# Shaping a minibinder against an Emticicia exonuclease domain protein

Our target is an exonuclease domain-containing protein from Emticicia. The site we are looking at is built from loops and parts of helices, with a mix of greasy, polar and charged side chains.

Here is the target: MRKILFFDTETTGLPQFYNVPITQVNNWPRLVQLAFLEYYEDGSLAAKHNYIIKPEGFTIPRDATLIHRITNEQAQTEGKDLTQVLDIFADAISESAILIAHNFDFDRNIVGAEFVRKEFDTKPLLTKRSFCTMKNKDVVSFCRITGKNGYKWPKLEELYYKLFNQRFIDAHDASIDIEATAKCFWELLRRGVIRA

And here is the starting minibinder, 89 residues long: NLTEETRQYNKMTDDQKEQREYFNEKYSEALAKVLLPPAEELSPQEKENRRRYEEMLARINAAKDAGASYKELIKLNAEFYRLVKETQQ

Modelled complex:
Amino acid sequence: MRKILFFDTETTGLPQFYNVPITQVNNWPRLVQLAFLEYYEDGSLAAKHNYIIKPEGFTIPRDATLIHRITNEQAQTEGKDLTQVLDIFADAISESAILIAHNFDFDRNIVGAEFVRKEFDTKPLLTKRSFCTMKNKDVVSFCRITGKNGYKWPKLEELYYKLFNQRFIDAHDASIDIEATAKCFWELLRRGVIRA
Amino acid sequence: NLTEETRQYNKMTDDQKEQREYFNEKYSEALAKVLLPPAEELSPQEKENRRRYEEMLARINAAKDAGASYKELIKLNAEFYRLVKETQQ
């Protein structure tokens, strides 16, 4: 049975441009945490992964730590080697029918720039079928949240509230937030708002 | 700096502008929770920093309520992020 891969990242900050090729690595902030969940197509959980990444030649800025609470000291002492984490993630991609994230293009490009830096084959990450729980037109229409130019892209907590009528507090911890993303996806599927 | 950010904004696609607004909203809310806690034991420097954060966030919120353009909001958020970097080094 093929798997469904959900992933989320924490980073050193934001890119200068959001629609620049991953080969322009200096545009993209560095990966600080990679969390991903592997599900079977029937909705049963296959595996959970959560990796803090050991910084290579940079320090985690204080303003990034304020958001996700991962300090440079913690990442240096507790973090896992980047190449090893990318190896594990590349294997998960190869076993997956679809890649899912809330704001997919962002997280894909963060990881993709790391693949480029480590000379990994980027084609599986760039070409695998994908789903964005934020930008998907049916999700946006379901949420119907007024923005400046029609309906805005929902934040994860807004999507969660629309689906469950419960507040989800964005933890800015990829391991917690990715579980909320997966829960939202399965409920969207169950309601027939989206099709896999 | 702010001049460079204005130049880069003018080159952005609609998708890039919306990505920038999404993250500006998400991250300013997250920073406000951390920088403006209900706690009261603050040093004089922390009190001054809190005043400056509140002032910047109030300017951002007022601009949003007034229907400010993405360009205006990006400038204000850039000022806020610069303040955070300056005070949290």

The binder lays its second helix across the site, meeting target residues that include L14, Y18, I67 and W153. Each candidate is made from the current lead, the best design so far, and compared with it. Every structure and binding effect here is computed rather than measured.

## 1. K33W and Q88Y

We begin with K33W in helix 2 and Q88Y in the binder's tail, which together score far below the starting design. K33 only grazes target I169, while Q88 rests against target L66. With these larger aromatics, the binder cannot be placed reliably, so we cannot tell which is responsible. We keep neither.

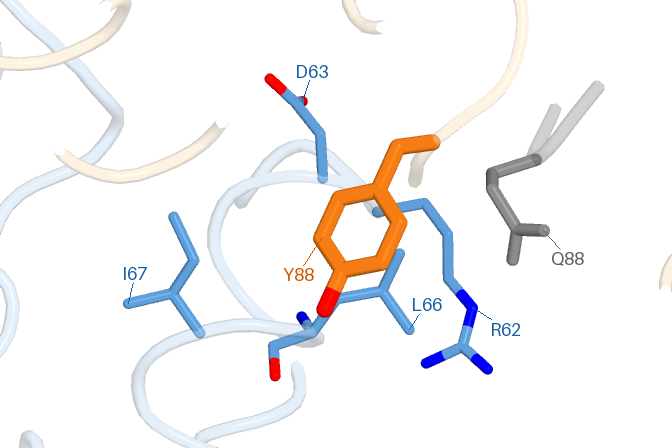
Q88Y overlaid on the earlier pose near target R62, D63, L66 and I67, with the old side chain gray, the new one orange and target residues blue. These views use one predicted model apiece and draw its polar contacts as dashes; the text counts only contacts that most of the models share.

## 2. E18Q and R20M

Pairing E18Q with R20M, both in helix 2, ranks higher and gives us a new lead. Binder position 18 stays against target W153. Position 20 gives up a hydrogen bond to the backbone of target Q16 but still meets target Y18, whose ring may suit an uncharged methionine. A likely repulsion between binder E29 and target E157 also disappears. This candidate alone cannot divide the credit.

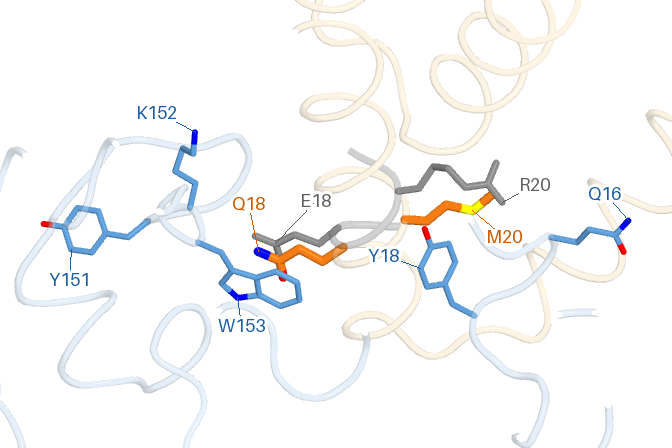
E18Q and R20M beside target Q16, Y18 and W153.

## 3. Q8M

Q8M, in helix 1, ranks far lower and is dropped. The glutamine lies against target F17, and the methionine version has no dependable placement. Perhaps the polar amide matters, but that packing contact does not explain the loss.

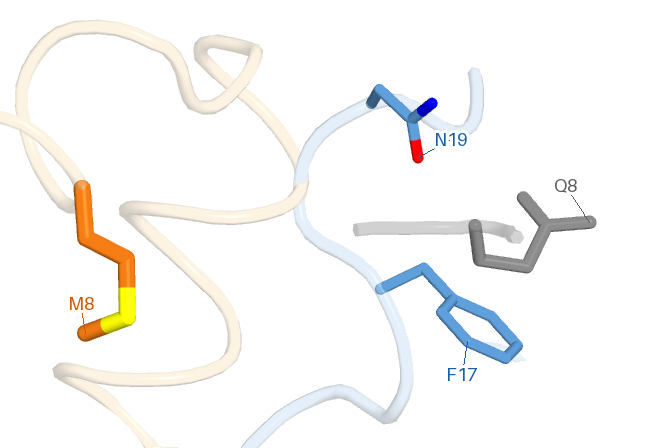
Q8M overlaid on the earlier pose near target F17 and N19.

## 4. Y27R

With Y27R in helix 2, the candidate scores far below the current lead. Tyrosine covers target L14 and I67 and hydrogen-bonds to target D63. Arginine could in principle pair with that aspartate, but the modelled complex is too uncertain to show what it does. The lead is unchanged.

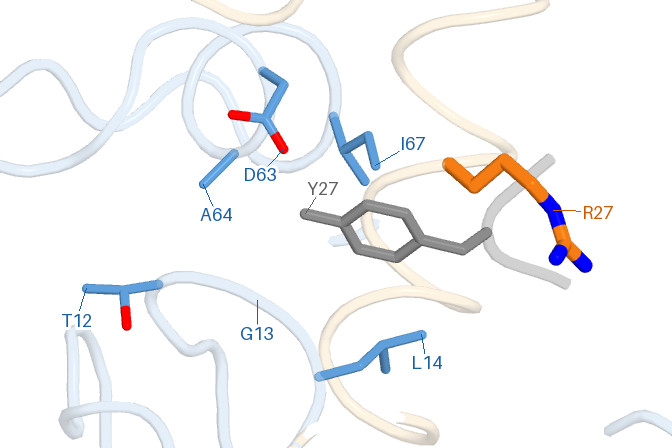
Y27R overlaid on the earlier pose near target L14, D63 and I67.

## 5. Q16Y and E29Q

The helix 2 replacements Q16Y and E29Q rank lower together. Binder Q16 sits against target N19, whereas the tyrosine only brushes the target's own Q16. Neutralizing binder E29 removes its salt bridge to target K155, and the binder settles in a different position. Either loss could contribute, and we leave both replacements behind.

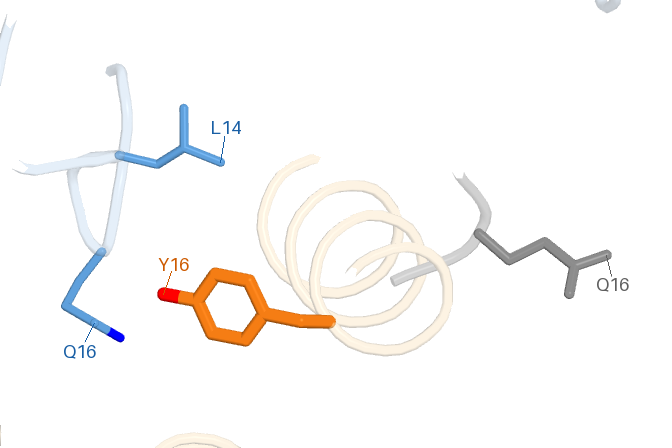
Q16Y near target L14 and Q16, with the old binder overlaid on the new pose.

## 6. N24M

N24M, again in helix 2, scores above the current lead and is carried forward. Asparagine hardly reaches target L14, while the longer, greasier methionine settles against it, a plausible source of the gain. Elsewhere, binder G67 picks up a backbone hydrogen bond to target K148.

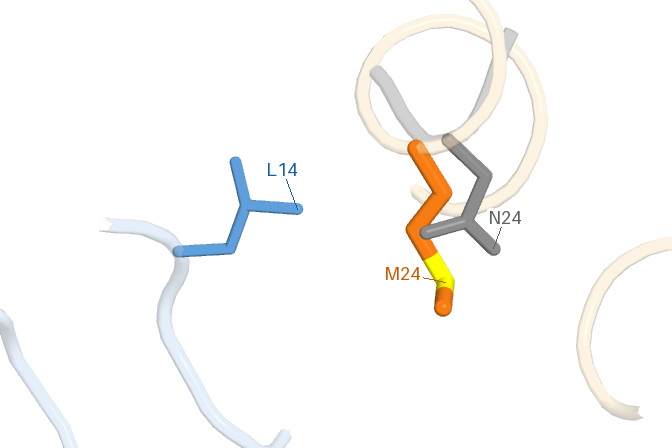
N24M beside target L14.

## 7. M20R

M20R restores the original arginine and ranks far lower, so methionine stays. Both side chains touch target Y18. With arginine, however, binder M12 loses contact with that ring, and binder Y27 loses its hydrogen bond to target D63. Having isolated position 20, we can infer that methionine helps in this setting, possibly by letting the surrounding interface sit better.

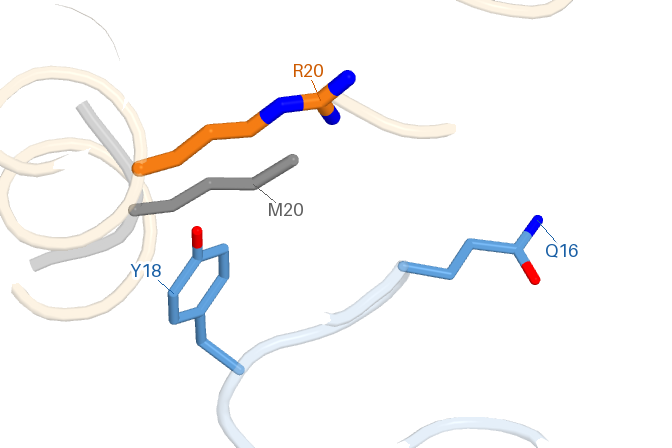
M20R beside target Q16 and Y18.

## 8. F23D

F23D, in the middle of helix 2, ranks higher and becomes the current lead. Phenylalanine lies against target L14 and F106. Aspartate keeps the leucine contact, meets target Y18, and hydrogen-bonds to both that tyrosine and target N103. Binder Q16 also comes against target Y18. Putting a charge in an interface is usually costly, but these polar partners appear to repay it.

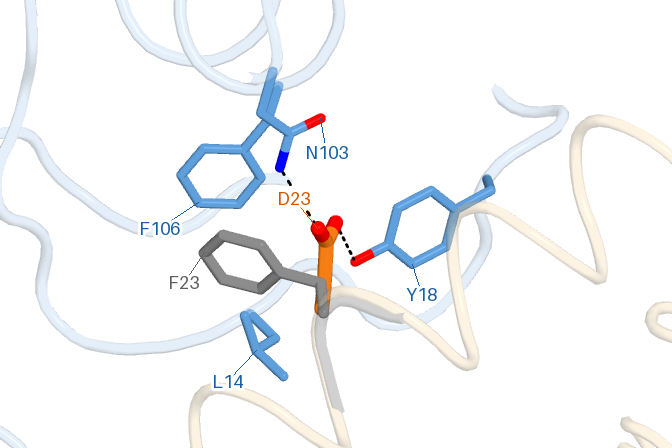
F23D among target L14, Y18, N103 and F106.

## 9. A30Q, V84Y and Q88Y

Now take A30Q in helix 2, V84Y in helix 4 and Q88Y in the tail: the combination scores far below the current lead. Binder Q30 adds a hydrogen bond to target H172, binder Y84 bonds to the backbone of target D63, and both new tyrosines touch target L66.

Yet binder M24 loses target L14, binder Y27 loses target G13, and the salt bridge from binder K85 to target D63 breaks. The added bulk may buy local contacts at the expense of the wider fit. We discard the set.

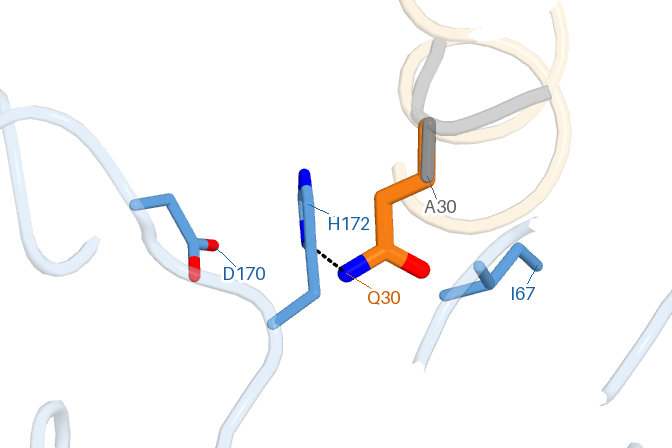
A30Q beside target I67, D170 and H172.

## 10. Y27R, E41N and Y81L

Y27R returns with E41N in a loop and Y81L in helix 4, and this candidate ranks higher. All three enter the current lead. Binder R27 keeps contact with target L14 and I67 and forms a salt bridge to target D63, where tyrosine offers a hydrogen bond. Binder position 41 has no lasting target contact either way, and L81 newly skims target L14.

Why does this differ from candidate 4? The binder now carries M24 and D23, and the smaller side chain at 81 might also make room for arginine. Context evidently matters, though we cannot credit any single replacement.

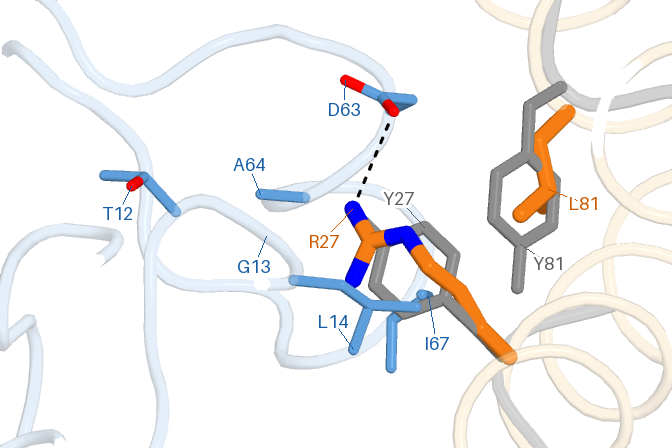
Y27R and Y81L near target L14, D63 and I67.

## 11. Q16M

Q16M scores about level with the current lead, and we retain glutamine. Either side chain lies against target Y18 and N19, suggesting that a flexible shape matters more here than the amide.

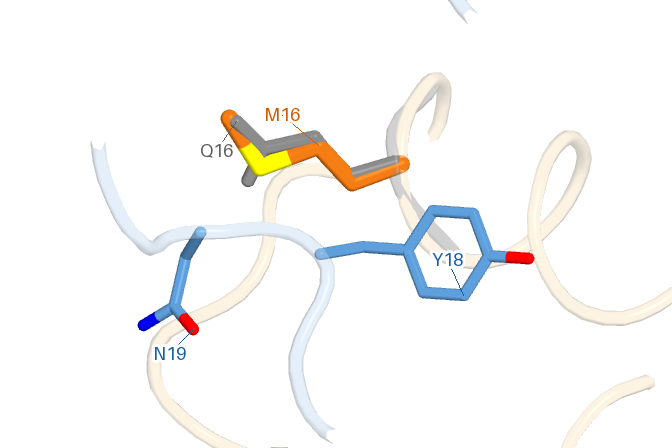
Q16M beside target Y18 and N19.

## 12. N61K and A78K

Adding N61K in helix 3 and A78K in helix 4 leaves the ranking essentially unchanged. Neither position engages the target steadily, before or after, which probably explains why the added charge matters so little. Neither is kept.

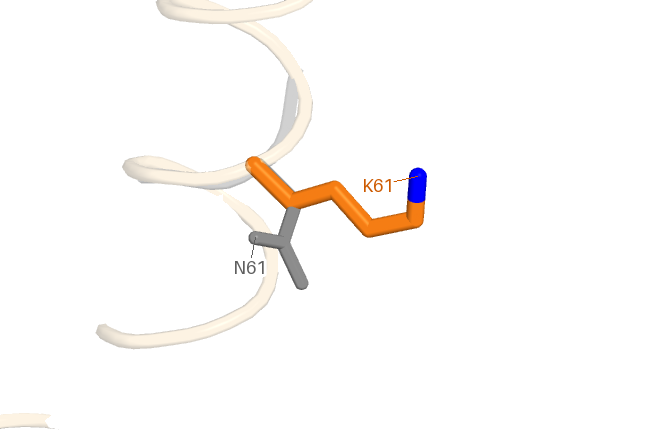
N61K, with no target residue close enough to draw.

## 13. Q19V, Y22W and D23L

Together, Q19V, Y22W and D23L in helix 2 rank far lower and are set aside. In the current lead, binder Q19 hydrogen-bonds to target N103 and K135, binder Y22 to the backbone of target P154, and binder D23 to target Y18 and N103. The greasier replacements remove the groups making those bonds. That is a plausible cause, but we have no trustworthy new arrangement to inspect.

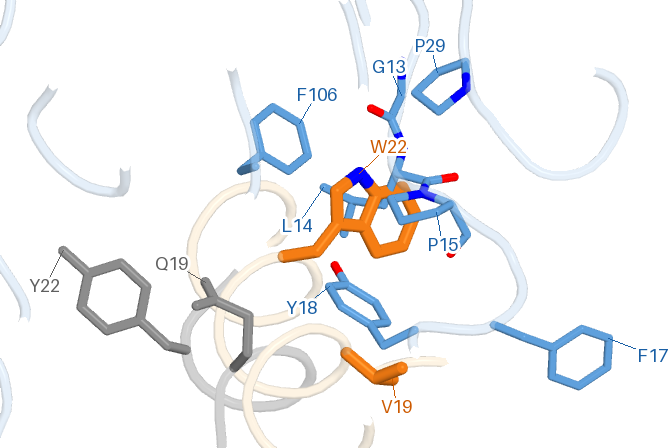
Y22W and Q19V overlaid on the earlier pose, with target residues including L14, F17, Y18 and F106.

## 14. Y22V

On its own, Y22V ranks about even with the current lead. Valine keeps contact with target W153 but gives up target M134, K155 and the backbone bond to P154. So the tyrosine seems less essential than its contacts suggest, although it stays in the lead.

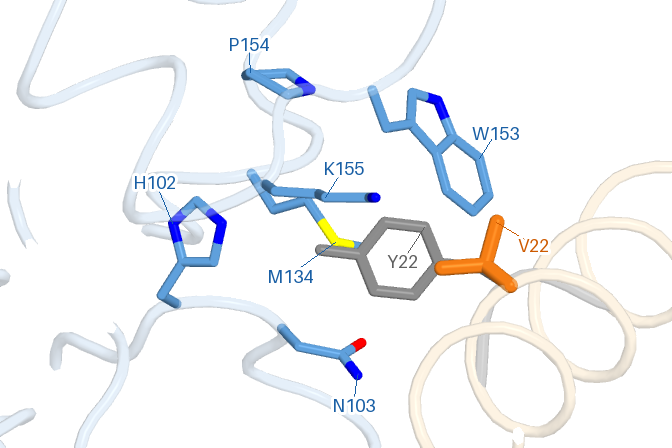
Y22V near target M134, W153, P154 and K155.

## 15. K26R

K26R, in helix 2, scores much the same as the current lead and is not adopted. Lysine scarcely reaches target D170, while arginine forms a salt bridge with it and hydrogen-bonds to target H172. The cost of pulling these groups out of water may offset the new bonds.

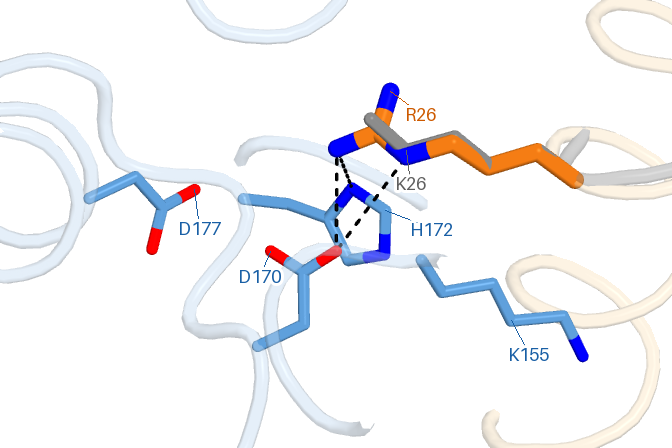
K26R near target K155, D170, H172 and D177.

## What this target wants from a binder

The best design overall is candidate 10, which ranks far higher than the start and has a confidently predicted interface. It carries E18Q, R20M, F23D, N24M, Y27R, E41N and Y81L.

Here is its sequence: NLTEETRQYNKMTDDQKQQMEYDMEKRSEALAKVLLPPAENLSPQEKENRRRYEEMLARINAAKDAGASYKELIKLNAEFLRLVKETQQ

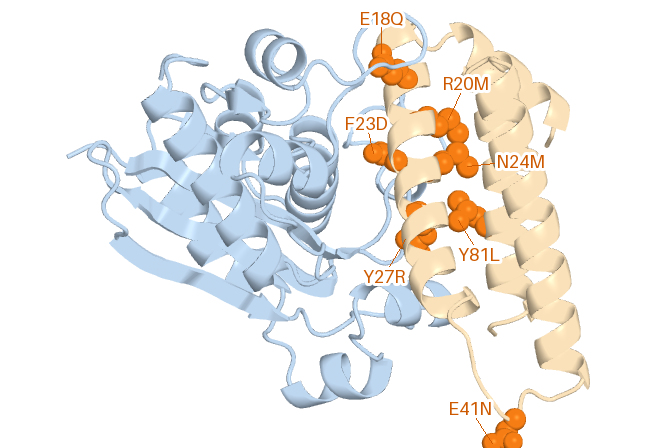
The final complex, with the target pale blue, the binder pale orange and side chains that differ from the start as orange spheres.

The predictions favor an interface carried by helix 2. The clearest evidence supports methionine at binder position 20 against target Y18, methionine at 24 against target L14, and aspartate at 23 bonding to target Y18 and N103. Binder Q19 extends that polar network, though it is never tested alone. Position 27 suits a side chain that covers target L14 and I67 while offering a polar tip to target D63, with arginine favored only in the company of other replacements.

Around this core, the predictions favor keeping binder Q8 beside target F17 and a flexible glutamine or methionine at binder position 16. More tentatively, they support the salt bridges from binder E29 to target K155 and from binder K85 to target D63. The binder tolerates valine at 22 and arginine at 26. What to avoid, on this computed evidence, is arginine at 20, making 19, 22 and 23 greasier together, and adding bulk at 30, 84 and 88 all at once.